Scientist: What is the target?

Colleague: An ArsR/SmtB family transcription factor from Rathayibacter. The site is mostly helical, with neighbouring loops and strands, and mixes charged and hydrophobic side chains.

Scientist: Here is the target sequence: MTSEPGTPDVPALPPEVLLTQAVLAKKNGEVIRALWGETGMYFGDLKRSVDMTDASLSRCLSTLESAGIVRVSTHLPPGGRRGVSVMYSIDTERFDEVLNGFTLWIKSNHTP

And the starting antibody Fv: VH: EVQLVESGGGLVQPGGSLRLSCAASGFTLSKYVMHWVRQAPGKGLEWVASISLSTDRSYYADSVKGRFTISADTSKNTAYLQMNSLRAEDTAVYYCARDLNGDGLEYWGQGTLVTVSS VL: DIQMTQSPSSLSASVGDRVTITCRASQSIDDDLAWYQQKPGKAPKLLIYSADNLQSGVPSRFSGSRSGTDFTLTISSLQPEDFATYYCQQDKSEPLTFGQGTKVEIK

Folding the sequences together gives this model.
Amino acid sequence: MTSEPGTPDVPALPPEVLLTQAVLAKKNGEVIRALWGETGMYFGDLKRSVDMTDASLSRCLSTLESAGIVRVSTHLPPGGRRGVSVMYSIDTERFDEVLNGFTLWIKSNHTP
Amino acid sequence: EVQLVESGGGLVQPGGSLRLSCAASGFTLSKYVMHWVRQAPGKGLEWVASISLSTDRSYYADSVKGRFTISADTSKNTAYLQMNSLRAEDTAVYYCARDLNGDGLEYWGQGTLVTVSS
Amino acid sequence: DIQMTQSPSSLSASVGDRVTITCRASQSIDDDLAWYQQKPGKAPKLLIYSADNLQSGVPSRFSGSRSGTDFTLTISSLQPEDFATYYCQQDKSEPLTFGQGTKVEIK
């Protein structure tokens, strides 16, 4: 029996699994590790700490911010020049929430 | 609809200068990483430069470092490639392209030809 | 810098043939590889990103795969419109680098 052209009809994974997979993907994990224990880092500092392109790093930070794992703060540079300095930091409580949610899903004897 | 239109190519003597423009429409240029990629006649693709305005960072191929400068003007939604000290080996079609957030170059212009010849 | 070695440099195939193009990275690039198609006189077109993800609007006969640092573009049943030159490109780190290209000719 051949599948239809285009996207296969596959059941979606539970939201807590999908969130954990996104957060813990290799590049995202590298960003989390680089930020861990830091009060905050600018993009350039973070770029020097990881092995990825600017475009990839920006994608990682956007994903982690959407998941609540990374917090973004903005402030004007000294002298009021063009551009805004963006600082990135880890919300460690949110990180624990994500992992705890996955852990509870793993331990449940529940069929979706 | 996303469009990229390159302009500013032409014939220039070795040692000369030229500025290429990449006019973007259908998106805000400052939210993406933009690239210049060139192709010499009958040859393959060569990445030249990239710019991210949101992080104020730019990168260059070794073959053009010190001679080319990538920039952008957000008010005109346009990226630029300033090419100085041009050489015969810079002869190519120059494309601008938008990065799909680290997932390849999704949108390309049609290219502008630069010929460096005495 | 990461070098991308693409093979073959050219090939001839008939409509309906299965075509395979290989690209090897000089070091680990994870899945950070894209494939492009370029027809004469036109800009390149993105086919595959992140090694095996089909770009929107690209026919399902195109697919990508990875084994370590070896990457493969496959056209399962070659069509007349697939006559073009194909490039791989790593986007793991700057500088971005392309393979030398593979010209596919329809016999």

Colleague: HC and LC mark the antibody's heavy and light chains, numbered sequentially; residues without a chain label are the target's. All structures and binding changes here are computed predictions, not observations. Each design is compared with the template, the best so far.

Scientist: Would you expect HC D99L to loosen the binder's hold?

Colleague: Yes, greatly, in the prediction. This CDR-H3 aspartate only grazes A55, yet with leucine no reliable pose emerges. The contacts don't explain it; perhaps the aspartate supports the loop's shape.

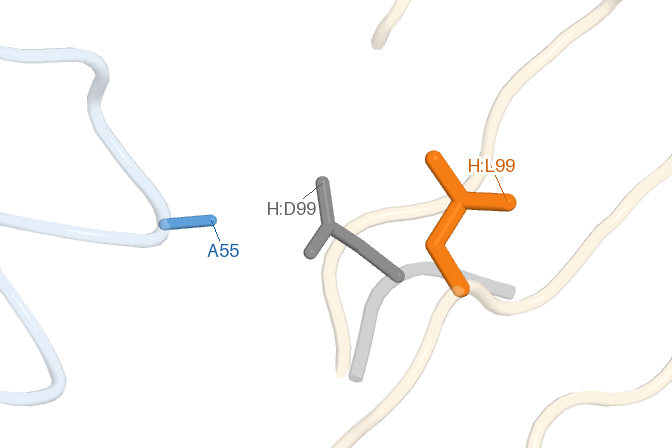
HC D99L near A55, laid onto the earlier pose, with the old side chain gray, the new orange and target residues blue. Each close-up shows one of several predicted models, with close polar atoms joined by dashes; only those that persist from model to model count as bonds in the text.

Scientist: Could HC V33L with HC R57T cost some grip?

Colleague: Yes, the predicted grip loosens sharply, leaving no dependable pose. In the template, HC V33 in CDR-H1 rests on A55, while HC R57 in CDR-H2 lies against F43 and salt-bridges D54. Threonine may be too short to replace that, but the mutations aren't tested separately here.

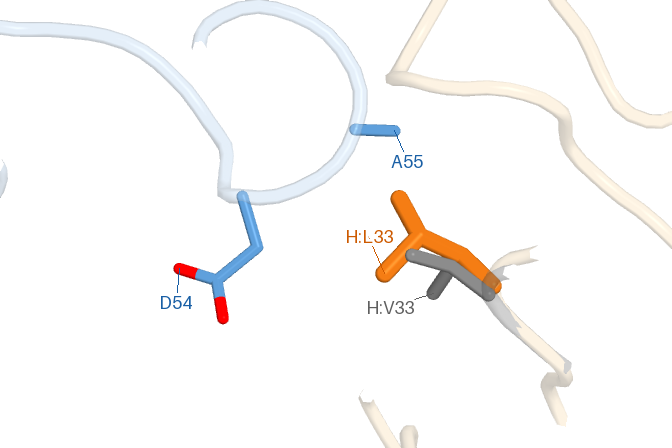
HC V33L near D54 and A55, laid onto the earlier pose.

Scientist: Following HC Y59R, LC K92N and LC L96T, how does binding compare?

Colleague: It is predicted to be far worse, with an uncertain pose. HC Y59 normally hydrogen-bonds to K47 and D54. In CDR-L3, LC K92 bonds to the backbones of D51 and T53, and LC L96 skims T53. Any of the changes could be responsible.

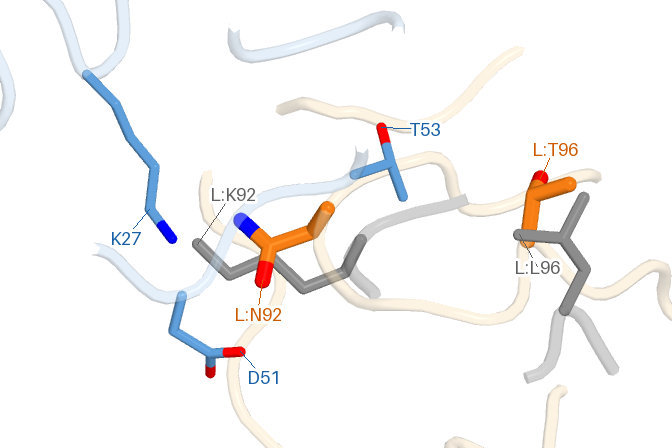
LC K92N and LC L96T with K27, D51 and T53.

Scientist: Would HC T55W with HC G102Y loosen the hold?

Colleague: Yes, severely, and the model finds no convincing pose. HC T55 sits against F43, and HC G102 lies just beside A55 and S56. Either large ring might crowd the interface.

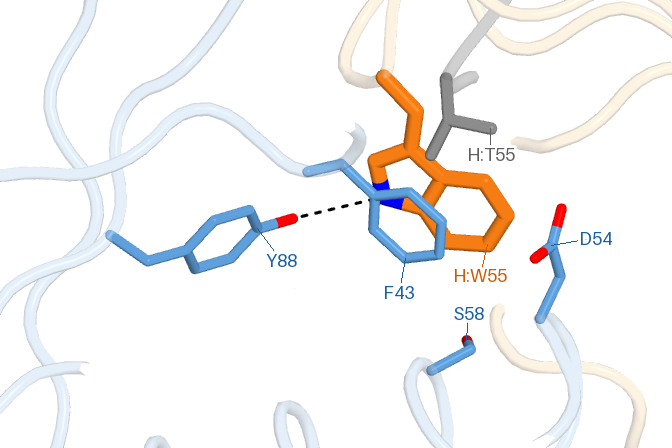
HC T55W with F43, D54, S58 and Y88.

Scientist: Could HC T55Y alone cost grip?

Colleague: No, the predicted grip tightens. Tyrosine keeps the F43 contact and reaches S58, both touching it and hydrogen-bonding to it, while HC S52 settles against D54. A ring tipped with a hydroxyl seems to suit this partly polar patch. This becomes the template.

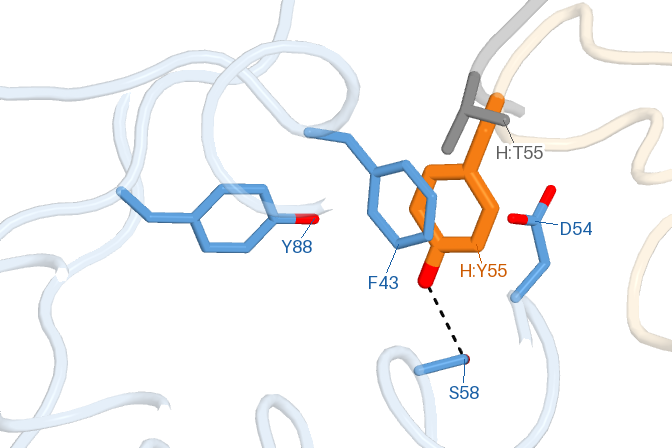
HC T55Y with F43, D54, S58 and Y88.

Scientist: How does LC D91L compare?

Colleague: Predicted binding is comparable, so the template stays. The aspartate only brushes T53 and S56, and leucine brushes T53, so there is apparently little to lose.

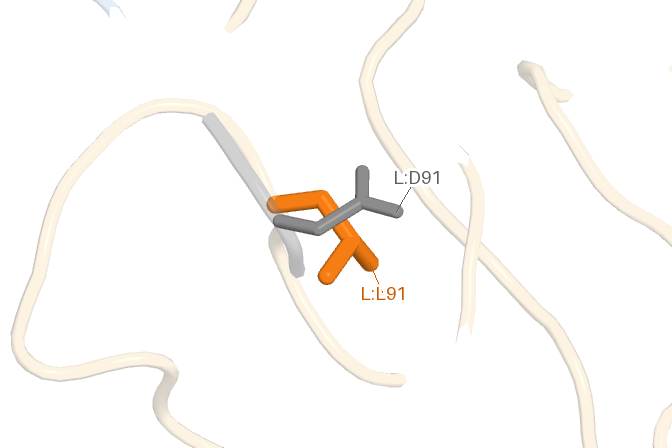
LC D91L, with no target residue near enough to draw.

Scientist: Would you expect LC S93H with LC L96Y to loosen the hold?

Colleague: Yes, the modelled hold is much weaker. Histidine adds a glancing contact with M52 to serine's with D51 and T53, and tyrosine presses on T53 where leucine hardly reached. The added contact doesn't explain the loss, though the bulk may strain CDR-L3.

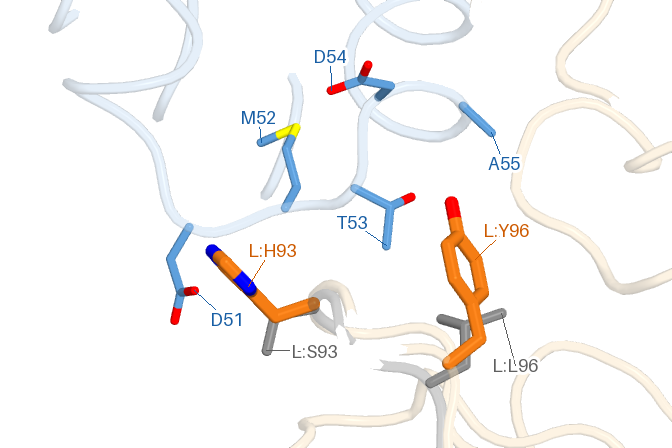
LC S93H and LC L96Y along the target's D51 to A55.

Scientist: Could LC D30K with LC D91N cost grip?

Colleague: No, the predicted grip stays about the same, and neither is kept. In CDR-L1, LC D30 salt-bridges K26; lysine faces that like charge but pairs with the target's E30 instead. LC K92 also gains a salt bridge to D51, so the changes may balance. The asparagine only grazes T53.

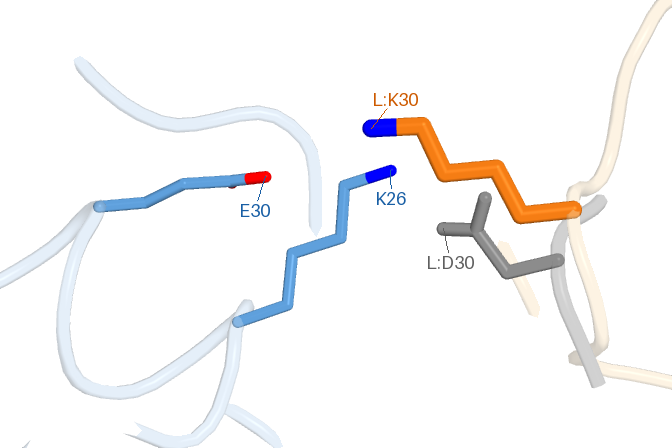
LC D30K with the target's K26 and E30.

Scientist: Following LC K92L, how does the binder compare?

Colleague: It is predicted to bind worse. Leucine still touches D51, keeps the backbone-to-backbone bond with T53 and removes a like charge near K26. But it cannot hydrogen-bond to the D51 backbone as lysine's amine does, which probably matters more.

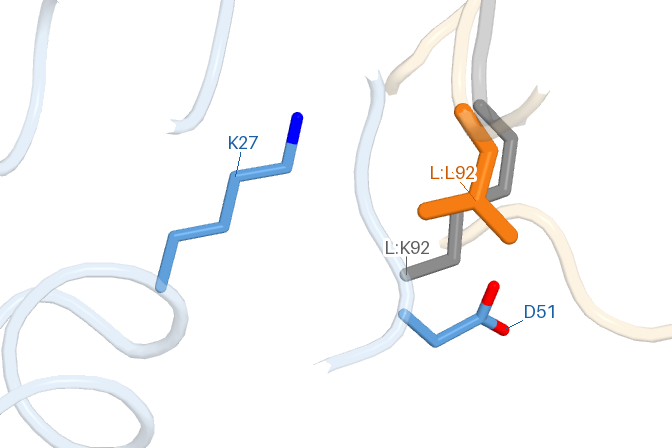
LC K92L with K27 and D51.

Scientist: Would HC S52N loosen the hold?

Colleague: No, the computed hold is essentially unchanged, so serine stays. Both side chains touch and hydrogen-bond to D54. Nearby, HC Y55 trades its S58 contacts for a hydrogen bond to Y88, seemingly an even exchange.

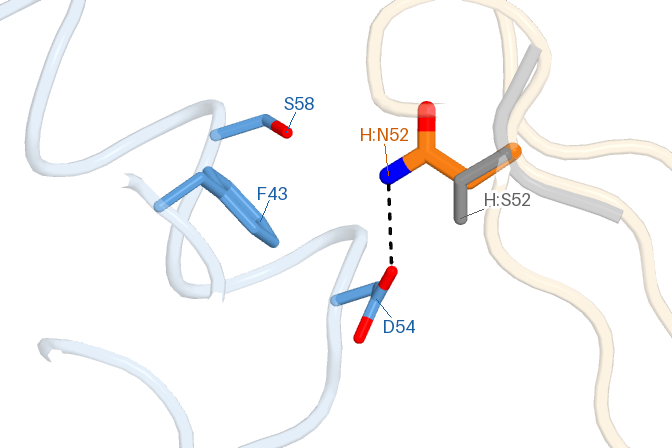
HC S52N with F43, D54 and S58.

Scientist: Could HC D56F, HC R57W and HC Y59N together cost grip?

Colleague: No, the predicted grip tightens, and all three enter the template. Tryptophan gives up arginine's salt bridge to D54 and its like charge near K47, covers F43, D54 and A55, and hydrogen-bonds to S58. Asparagine keeps tyrosine's bond to D54 but not to K47. Phenylalanine just reaches V86, where aspartate had no steady contact. HC Y55 spreads onto L61 and S62, while HC S52 leaves D54. Broader aromatic packing plausibly outweighs the lost polar contacts, though no single mutation can be credited.

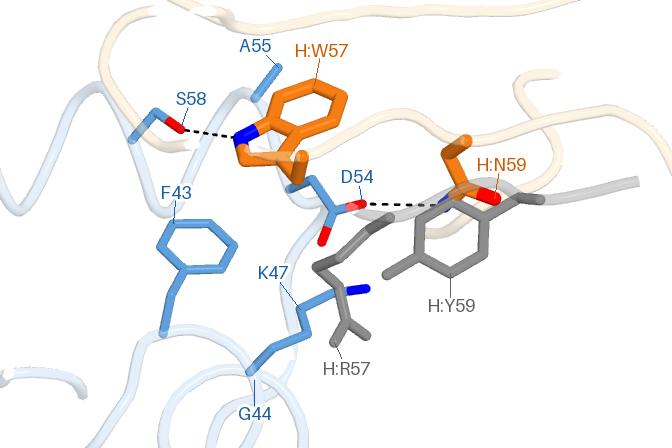
HC R57W and HC Y59N with F43, K47, D54, A55 and S58.

Scientist: How does HC V33L by itself compare with this template?

Colleague: Comparably, in the prediction, so valine stays. Leucine reaches S58 as well as A55. CDR-H3 contacts shift: HC D99 salt-bridges R59 and HC L100 meets R59 and S62, while HC N101 lets go of R59. This casts suspicion on HC R57T in the earlier pair, although the template differs.

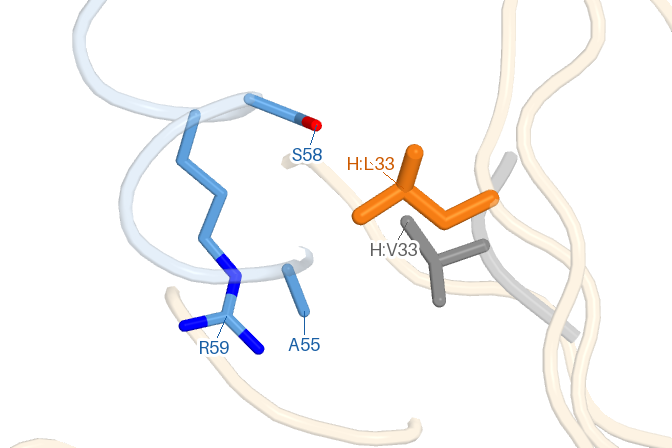
HC V33L with A55, S58 and R59.

Scientist: Would you expect HC S52A with LC E94S to loosen the hold?

Colleague: Yes, drastically, with no trustworthy predicted pose. HC S52 now only skims S58, but LC E94 salt-bridges K47, rests on T53 and bonds to the D54 backbone. Losing the glutamate is the likelier cause, though it isn't isolated.

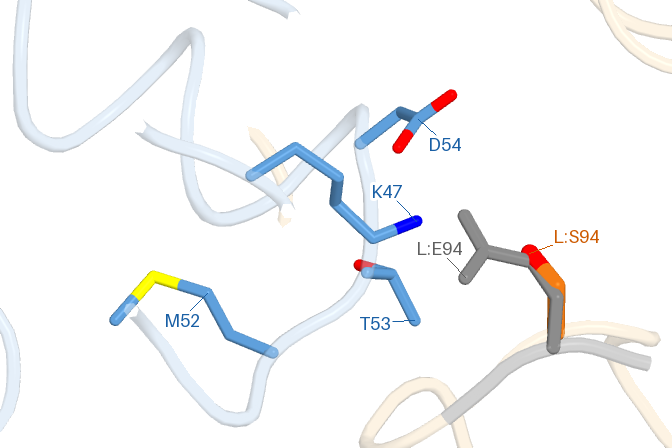
LC E94S with K47, M52, T53 and D54.

Scientist: Could HC Y55A, HC D103K and LC K92S cost grip?

Colleague: Yes, the modelled grip loosens greatly. Alanine keeps only F43, giving up S58, L61, S62, E65 and Y88. Serine loses LC K92's hydrogen bond and salt bridge with D51. HC D103 was just within reach of R59, and lysine finds no steady partner. Gains elsewhere, at V84 and S56, evidently don't compensate.

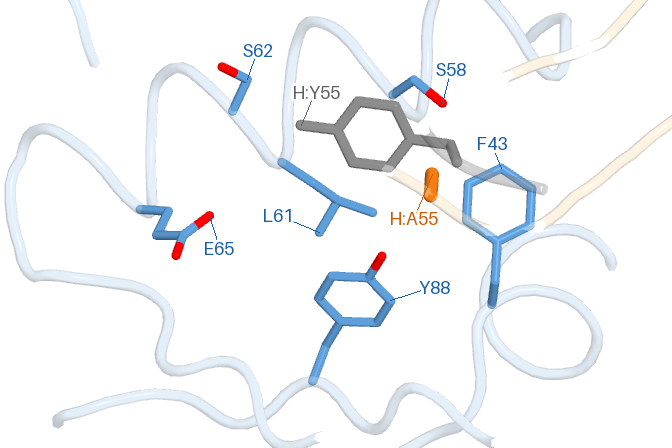
HC Y55A with F43, S58, L61, S62, E65 and Y88.

Scientist: Following HC D103Q with LC D91L, how does binding compare?

Colleague: It is predicted to be better, and both join the template. Glutamine has no steady target contact, and leucine, like the aspartate, only grazes T53 and S56, so contacts don't explain the gain. Shedding poorly paired charges may lower the cost of displacing water. LC D91L alone made little difference, but on an earlier template.

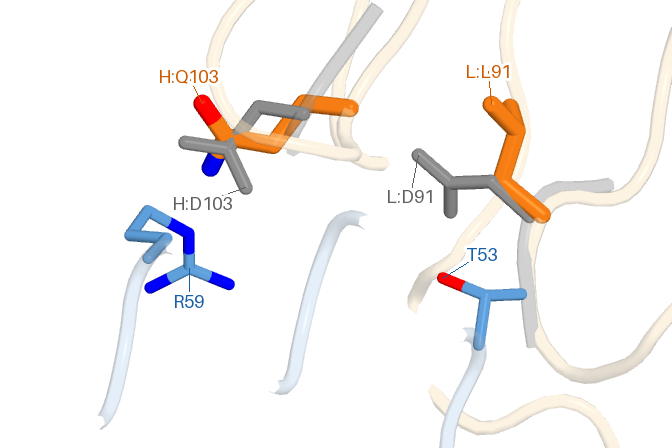
LC D91L and HC D103Q with T53 and R59.

Scientist: Would HC S52N, HC G102I and LC L96I loosen the hold?

Colleague: Yes, by a wide predicted margin. Asparagine gains a hydrogen bond to S58, HC I102 brushes R59 instead of A55 and S56, and LC I96 loses a faint T53 contact. Those small shifts don't account for it. CDR-H3 may need glycine's compactness or flexibility, but that is only an inference.

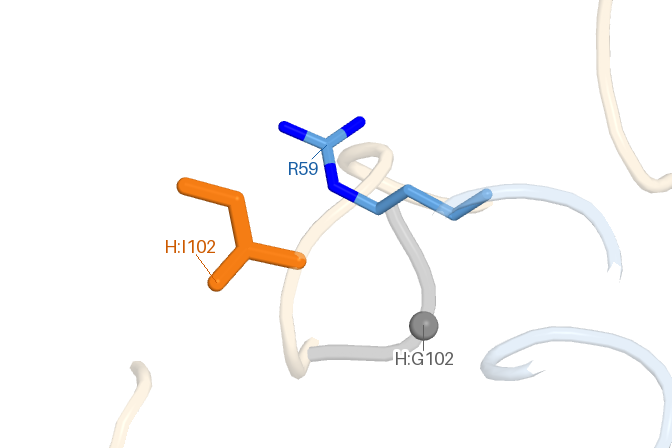
HC G102I near R59, with the old binder laid onto the new pose.

Scientist: Could LC D32L cost grip?

Colleague: Yes, the predicted grip loosens sharply, and no reliable pose remains. This CDR-L1 aspartate salt-bridges K27, which leucine cannot do, so the pair probably anchors the light chain.

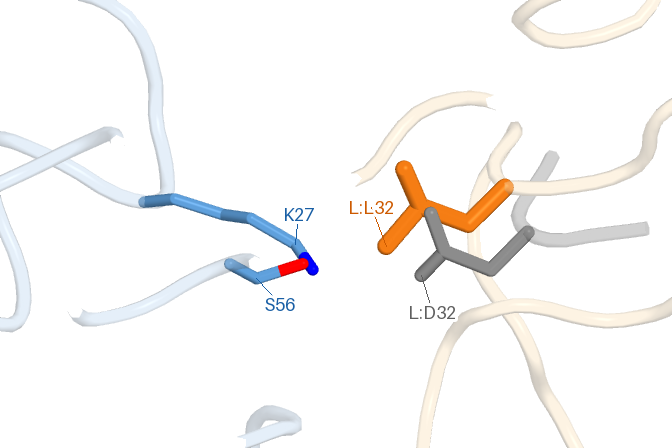
LC D32L with K27 and S56.

Scientist: Which design is best overall?

Colleague: The one carrying HC T55Y, HC D56F, HC R57W, HC Y59N, HC D103Q and LC D91L. It is predicted to bind far better than the start, with a confidently modelled interface: VH: EVQLVESGGGLVQPGGSLRLSCAASGFTLSKYVMHWVRQAPGKGLEWVASISLSYFWSNYADSVKGRFTISADTSKNTAYLQMNSLRAEDTAVYYCARDLNGQGLEYWGQGTLVTVSS VL: DIQMTQSPSSLSASVGDRVTITCRASQSIDDDLAWYQQKPGKAPKLLIYSADNLQSGVPSRFSGSRSGTDFTLTISSLQPEDFATYYCQQLKSEPLTFGQGTKVEIK

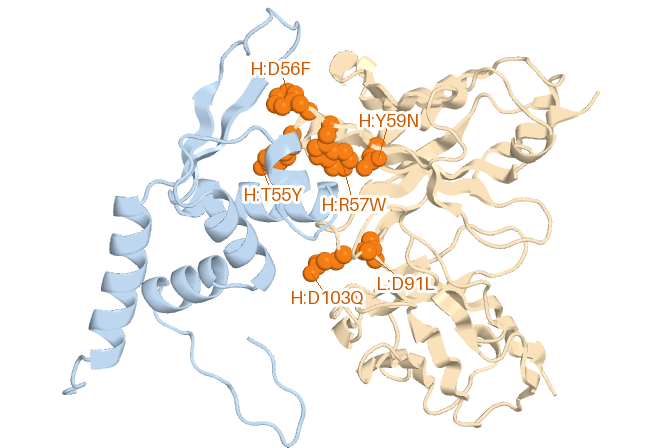
The final complex, with the target pale blue, the binder pale orange and changed side chains as orange spheres.

Scientist: So what does this target want from a binder?

Colleague: The predictions favor an aromatic CDR-H2: HC Y55 across F43, S58, L61, S62 and Y88, HC F56 on V84 and V86, and HC W57 over F43, D54 and A55, with polar HC N59 bonding to D54. HC V33 covers A55, and HC N101 meets R59.

On the light chain they favor complementary charges: LC D32 for K27, LC E94 for K47 and LC K92 for D51. LC D30 pairs with K26 but seems more negotiable. Neutral residues at HC 103 and LC 91 are favored together.

They argue against leucine at HC 99, LC 32 or LC 92. With less certainty, since those mutations come in combinations, they also discourage shrinking HC Y55 or LC E94 and replacing HC G102 or LC L96.